Designing a minibinder against recombination endonuclease VII

The target is recombination endonuclease VII: MTSRRPGTRPCTRCQRNRAERFFTSSRGRVCSTCRKKARSKASHEARVQAAYGLLPGEYDRLFEHQGGRCGICGGTRRQRLSVDHCHRTHLVRGLLCRMCNGRLLTAARDRPEILRAAADYLEDPPAQRHLGPRYHQDKEGHGDPAR

The starting binder is: NPDLEEWKVDAREYKELIILREALIREMEETGDYDEVEYRYLKNRLAEYQEEYEEALELIELEEAQQ

Folding the sequences together gives this model.
């Protein structure tokens, strides 16, 4: 039997010794991790309502309206879609996967013109326009066909 | 355990989101030329993602300790 490390105590749900910061108070018996697992759906709905003013059920209605898919990439995932909002107007825009919301729009600084320019670049790349085709030389022998 | 795989994805993705925000914030602070609304938003999201990352790591640790 191993001794309990100083500053830890057992969670009655998971039976693991946890640091004091994982309990609501010194008298708390269930660690915050286990509490979060038990409350995740109800906690999510309350947070969405508080942060975005969505009424009960409105997240689910929007989710269904979007077919359960990210509003940009159309992908599905097990994690909940994030509620996305405009940083300037605070208006809710829709539900996005974490990667479209947190990486794509963030890298584009939430500016539609950057996203449009990126799409235009991919569809009409300057190197192809000015130089014609050039090929990345890889180990598998893919190279520029004879010009 | 499907929950374990989900938490591993969470940890990986939140770490990437943290790194991106740290880089953007650093650039803004070094240049001094930035949108105050966007700066505050990035700082708030960074704090939120750090909490989510730590929680995902804890869930993984708990689950793997049971194996």
């Amino acid at each position: 039997m191993t001794s309990r490390r100083p500053g830890t105590r057992p969670c009655t749900r998971c039976q693991r010794n946890r640091a004091e910061r994982f309990f609501t108070s010194s008298r708390g018996r269930v660690c915050s991790t286990c509490r979060k697992k038990a409350r995740s759906k109800a906690s999510h709905e309350a947070r969405v309502q508080a942060a975005y003013g969505l009424l009960p059920g409105e997240y689910d209605r929007l989710f269904e309206h979007q077919g359960g898919r990210c509003g940009i990439c159309g992908g599905t995932r097990r994690q909940r879609l994030s509620v996305d909002h405009c940083h300037r107007t605070h208006l809710v825009r829709g539900l996005l996967c974490r990667m479209c919301n947190g990486r794509l729009l963030t890298a584009a600084r939430d500016r539609p013109e950057i996203l449009r320019a990126a799409a235009d670049y991919l569809e009409d790349p300057p190197a192809q326009r000015h130089l014609g085709p050039r090929y990345h030389q890889d180990k598998e022998g893919h190279g520029d066909p004879a010009r | 355990n499907p929950d374990l795989e989900e938490w591993k994805v969470d940890a990986r993705e939140y770490k990437e989101l943290i790194i991106l925000r740290e880089a953007l914030i650093r650039e803004m602070e070094e240049t001094g030329d930035y949108d105050e609304v966007e700066y505050r938003y990035l700082k708030n999201r960074l704090a939120e993602y750090q909490e989510e990352y730590e929680e995902a790591l804890e869930l993984i640790e708990l689950e793997e300790a049971q194996q």

All structures and outcomes described here are computed predictions, unverified by experiment.

The first variant applies W7D+D10W+Y41L to the starting binder, the initial reference. W7 has no stable contact, D10 bonds to target Q79 and R98, and Y41 rests against target H85 and H87. This form is predicted to grip less tightly and is discarded. It has no reliable pose, perhaps because both a salt bridge and an aromatic contact are removed.

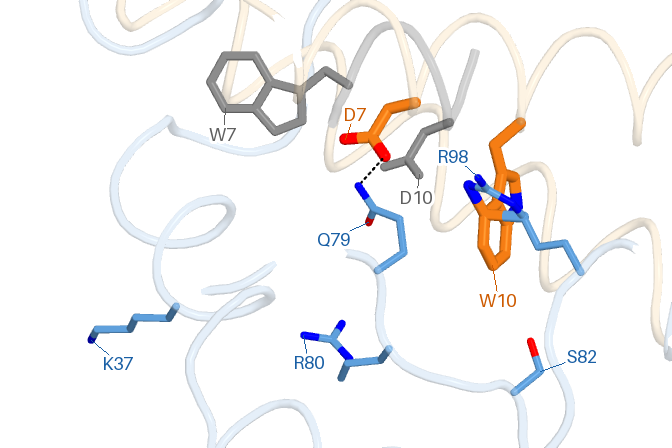
D10W and W7D, with old side chains gray, new ones orange and target residues, including K37, Q79 and R98, blue. Only one of the repeated predictions is pictured each time, with dashes for its possible hydrogen bonds; the text counts only contacts that most of the models share.

In E13G+E16M+L62V, the original glutamates form salt bridges, E13 with target R77 and R98 and E16 with target R103, while L62 touches target R16. The predicted outcome is a loss of engagement, and the reference stands. No dependable pose emerges, possibly because the target arginines lose acidic partners.

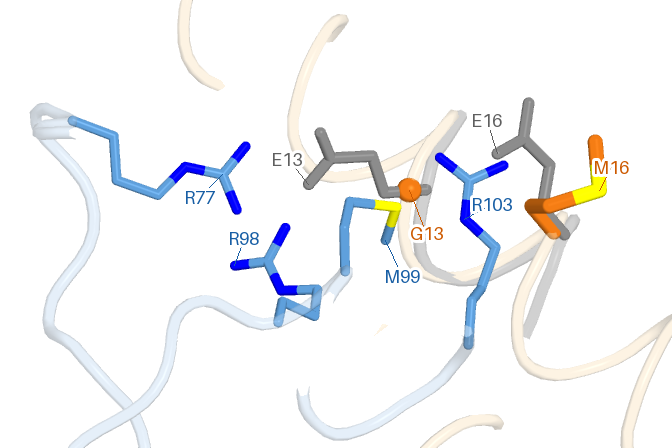
E13G and E16M, overlaid on the earlier pose, with target R77, R98 and R103.

P2E+E16I+A65E changes P2, whose backbone hydrogen-bonds to target R78, E16, the partner of target R103, and A65, which has no stable contact. The variant performs better in prediction and becomes the reference. In a shifted pose, E2 pairs with target R78, I16 grazes target R103 and E65 meets target F22. Binder N1 and W7 also reach target R16 and T33, respectively. The salt bridge at position 16 appears dispensable.

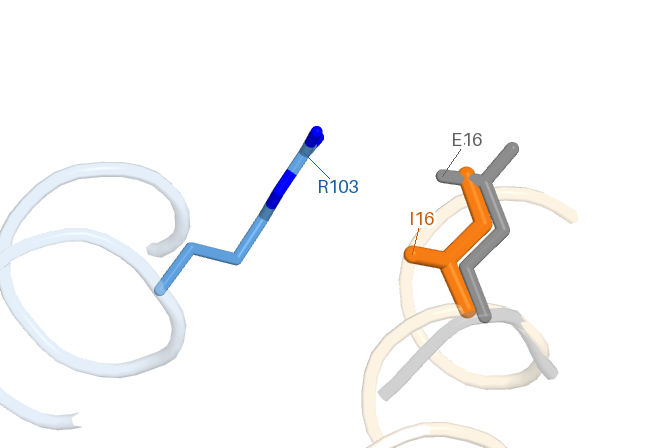
E16I beside target R103, with the old binder overlaid on the new pose.

E2D+E13M+R45L alters the salt bridges from E2 to target R78 and from E13 to target R77 and R98, along with R45, which brushes target Y52 and N101. With these mutations, predicted affinity falls sharply, and none is kept. The pose is uncertain, but methionine cannot replace the charge of E13, a plausible cause.

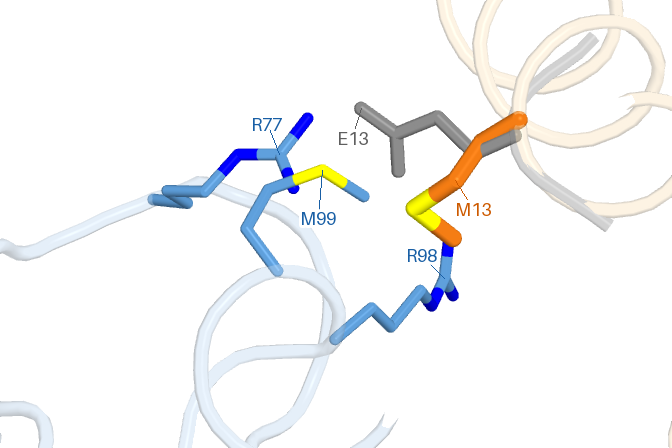
E13M, overlaid on the earlier pose, with target R77, R98 and M99.

E2P+R21H+E65A reverts the glutamates that contact target R78 and F22, and replaces R21, which hydrogen-bonds to target T106 and the G102 backbone. Predicted affinity seems to stay about where it was, so the reference is retained. All three new residues make only glancing contacts, suggesting that the interactions they replace are not essential.

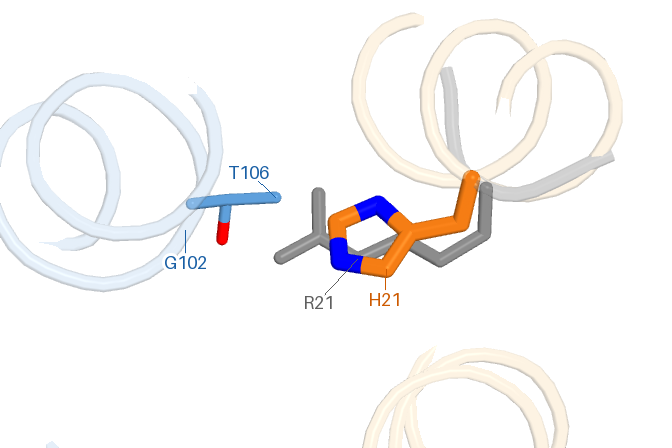
R21H with target G102 and T106.

In E6N+V37N+R45I, E6 starts out paired with target R78, V37 against target R88 and R45 at the edge of target Y52 and N101. This form is expected to grip less tightly and is set aside. The pose moves, N6 touches target R78 without a salt bridge, and binder W7 leaves target T33 and K37. The missing charge may contribute.

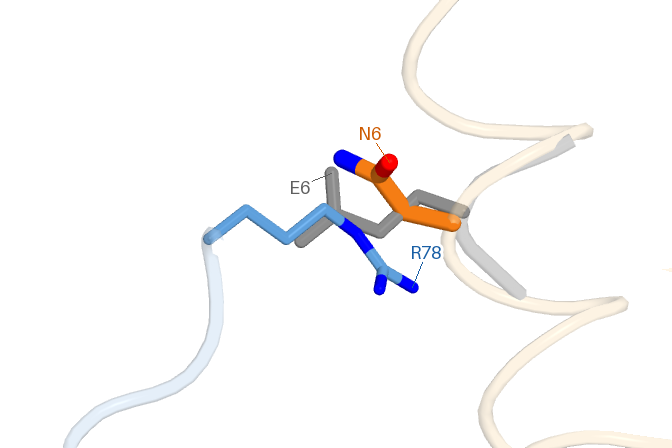
E6N beside target R78, with the old binder overlaid on the new pose.

D3Y+D35Y+E63Y replaces three acids: D3 pairs with target K37, D35 with target R88, and E63 with target R16 and R18 while also hydrogen-bonding to T33. The computed outcome is a large loss, and the reference stands. No credible pose is found, probably because neutral tyrosines cannot supply these salt bridges.

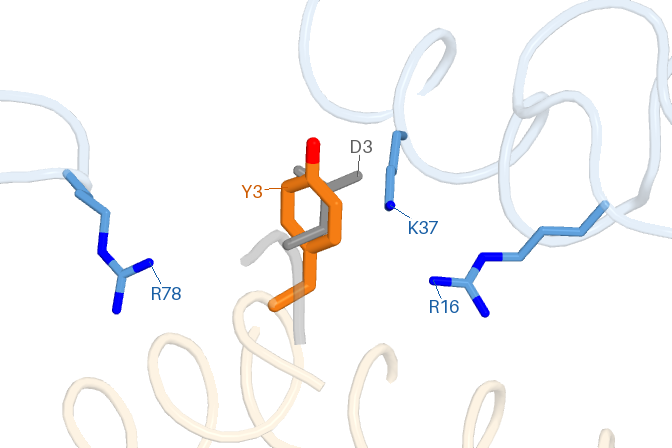
D3Y with target R16, K37 and R78.

R21F+R45Q+E51W changes R21, bonded to target G102 and T106, and two marginal contacts, R45 near target Y52 and N101 and E51 near target R47. The variant is predicted to outperform the reference and replaces it. F21 lies against target T106, Q45 stays marginal, and W51 covers target S43 and R47. Binder E48 gains a salt bridge to that arginine. The broad aromatic faces may improve packing, though no mutation can be credited alone.

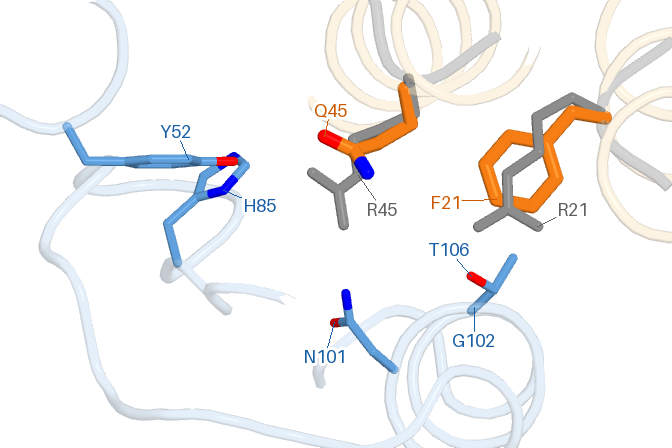
R21F and R45Q with target Y52, H85, N101, G102 and T106.

E13Q+I16M+W51V affects the pairing of E13 with target R77 and R98, the light touch of I16 on target R103, and the packing of W51 against target S43 and R47. Modelled affinity drops steeply, and the variant is rejected. Its pose is unresolved. Glutamine has nearly the shape of glutamate, so charge may be what matters at position 13, although the smaller residue at 51 could also contribute.

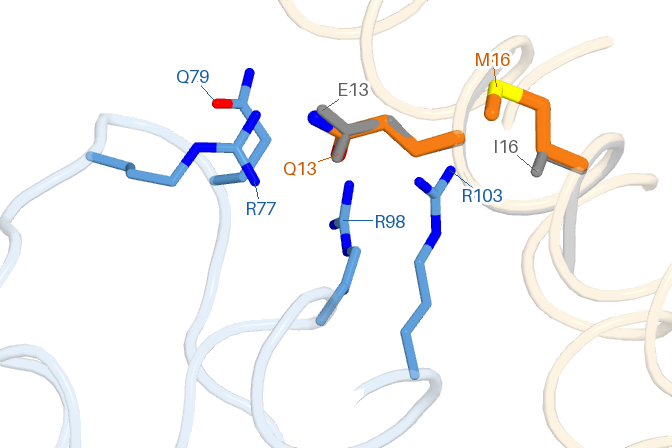
E13Q and I16M, overlaid on the earlier pose, with target R77, R98 and R103.

In L24D+Y41V+E63I, L24 initially grazes target T106, Y41 contacts target H85 and H87, and E63 bonds to target R16, R18 and T33. The mutations appear to leave predicted affinity far lower and are dropped. The binder cannot be placed reliably, perhaps because valine and isoleucine lack the reach and polar groups of the residues they replace.

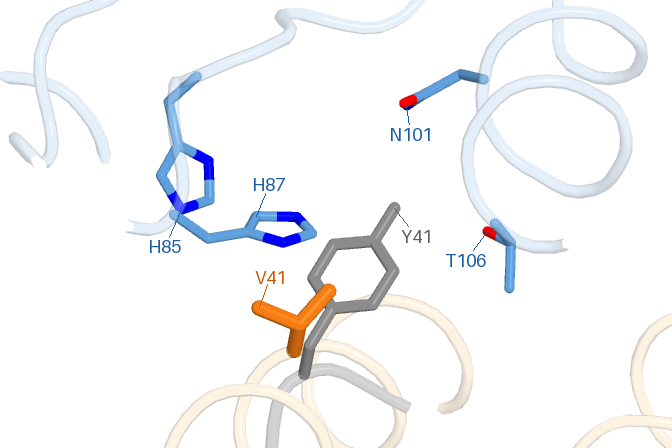
Y41V with target H85, H87, N101 and T106.

W7F+E27G changes W7, which sits against target T33 and K37, and E27, which has no lasting contact. This form is predicted to grip more tightly and becomes the reference. F7 keeps both partners, G27 remains uninvolved, and binder D3 and Q66 gain packing against target R16 and S32, respectively. A smaller ring may let the helices settle closer, but the contacts do not clearly explain the gain.

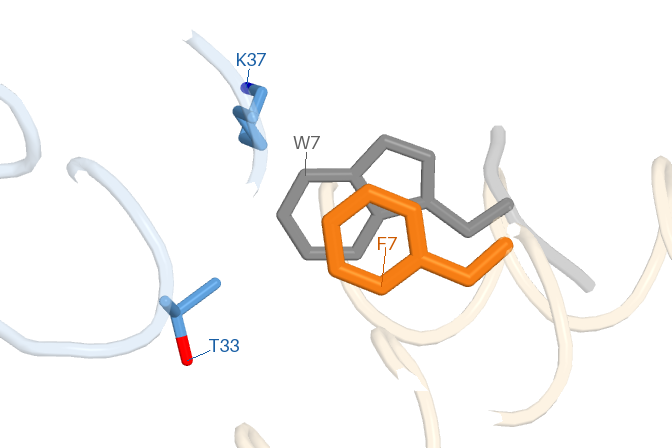
W7F with target T33 and K37.

F21Y+W51R replaces the rings lying on target T106 and on target S43 and R47. The predicted outcome is essentially no change, so the reference is kept. Y21 hydrogen-bonds to target G102 and T106, while R51 rests against target R47 despite their like charges. A gain and a penalty may cancel, or both may be small.

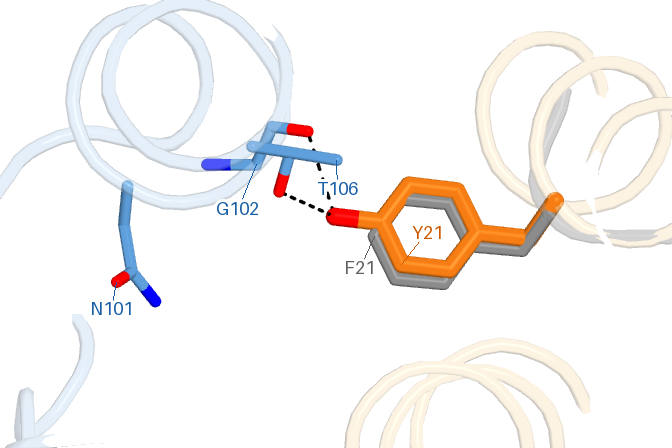
F21Y with target N101, G102 and T106.

E2V+F21S+L59Y alters E2, paired with target R78, F21, on target T106, and L59, against target K36 and K37. The variant performs far worse in prediction and is discarded. Y59 keeps its neighbors, but V2 and S21 lose theirs, and binder F7 leaves target T33 and K37. Since proline was tolerated at position 2, lost packing at 21 or added bulk at 59 seems the likelier cause.

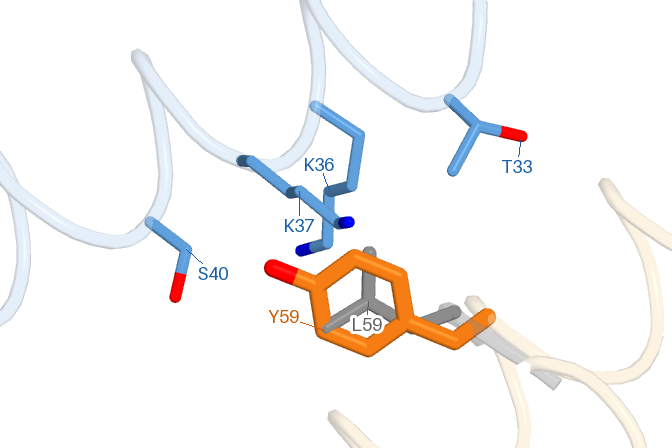
L59Y with target T33, K36, K37 and S40.

In Y14L+L20V+E48D, Y14 begins packed against and hydrogen-bonded to target R98, L20 skims target G102, and E48 pairs with target R47. With these mutations, computed affinity falls greatly, and the reference stands. L14 keeps the packing without the hydrogen bond, V20 loses contact, and D48 scarcely reaches target R47. The shorter side chains probably cannot span the same distances.

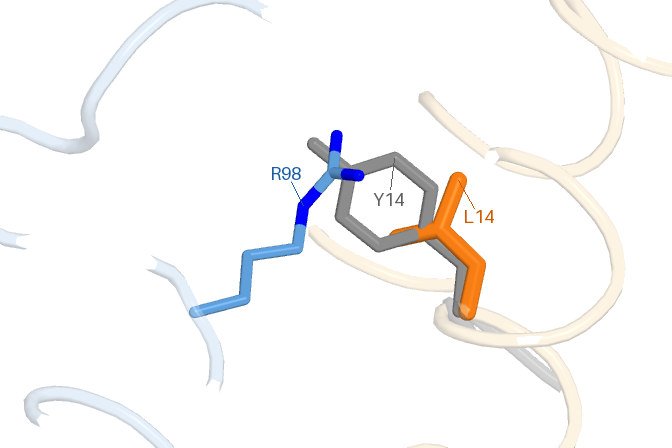
Y14L with target R98.

L17M+E52D+L59F changes L17, resting on target G102, E52, paired with target R80, and L59, against target K36 and K37. Predicted affinity ends up much lower, and nothing is carried forward. The binder shifts: M17 loses contact, D52 pairs with target R77 and R98, and F59 moves to target Q79. A ring at 59 or a shorter acid at 52 may fit the earlier pose poorly.

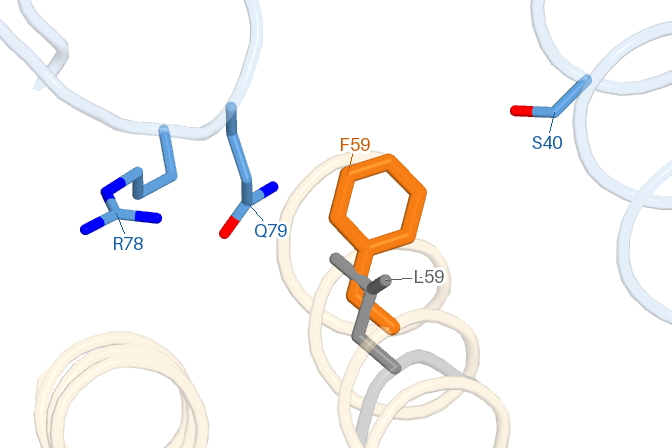
L59F with target S40, R78 and Q79, the old binder overlaid on the new pose.

N1D+V9A+E52P replaces N1, hydrogen-bonded to target R16, V9, against target Q79, and E52, the partner of target R80. This form is expected to grip far less tightly and is rejected. D1 gains a salt bridge to target R16, but A9 makes little contact and P52 nothing stable. Proline removes a charge and may also distort the second helix, since it lacks a backbone hydrogen-bond donor.

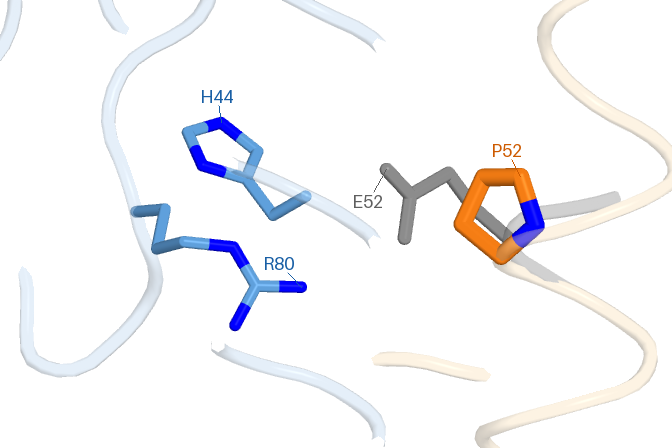
E52P with target H44 and R80.

In L20I+E52Y+E63Q, L20 initially skims target G102, E52 pairs with target R80, and E63 bonds to target R18 and T33. The predicted outcome is a large loss, leaving the reference unchanged. No trustworthy pose results, plausibly because the second helix gives up two acids that face arginines.

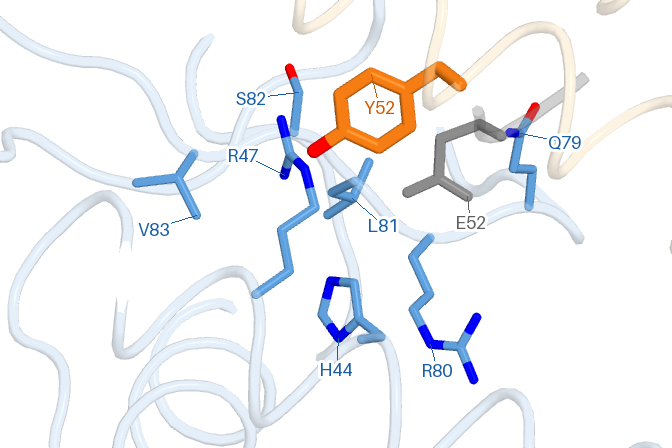
E52Y with target residues including H44, R47, Q79 and R80.

The best design carries P2E+W7F+E16I+R21F+E27G+R45Q+E51W+A65E, has a confidently modelled interface and is predicted to be far better than the start: NEDLEEFKVDAREYKILIILFEALIRGMEETGDYDEVEYRYLKNQLAEYQWEYEEALELIELEEEQQ

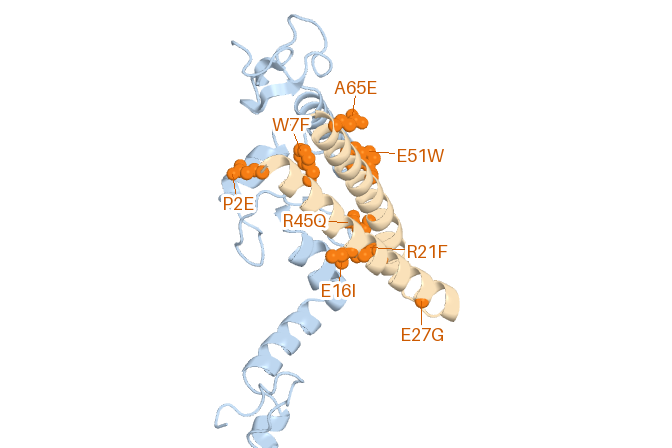
The final complex, with the target pale blue, the binder pale orange and side chains that differ from the start as orange spheres.

The predictions favor an acidic binder that meets this basic target with both helices, although grouped mutations leave each position's role an inference. On the first helix, D3, E6, D10 and E13 serve target R16, K37, R77, R78 and R98. On the second, glutamates at 48, 52 and 63 reach target R47, R80 and R18. Among these charges, the favored packing comes from binder F7 and L59 near target K37, Y14 on target R98, Y41 on target H85 and H87, and W51 on target R47, with phenylalanine or tyrosine at 21 against target T106.

Binder positions 2 and 65 appear more forgiving, and position 16 needs no charge. The predictions argue against removing the acids at 13 or 63, replacing the glutamate at 52, trading the tyrosines at 14 or 41 for aliphatic residues, placing small side chains at 21 or 51, and putting an aromatic ring at 59.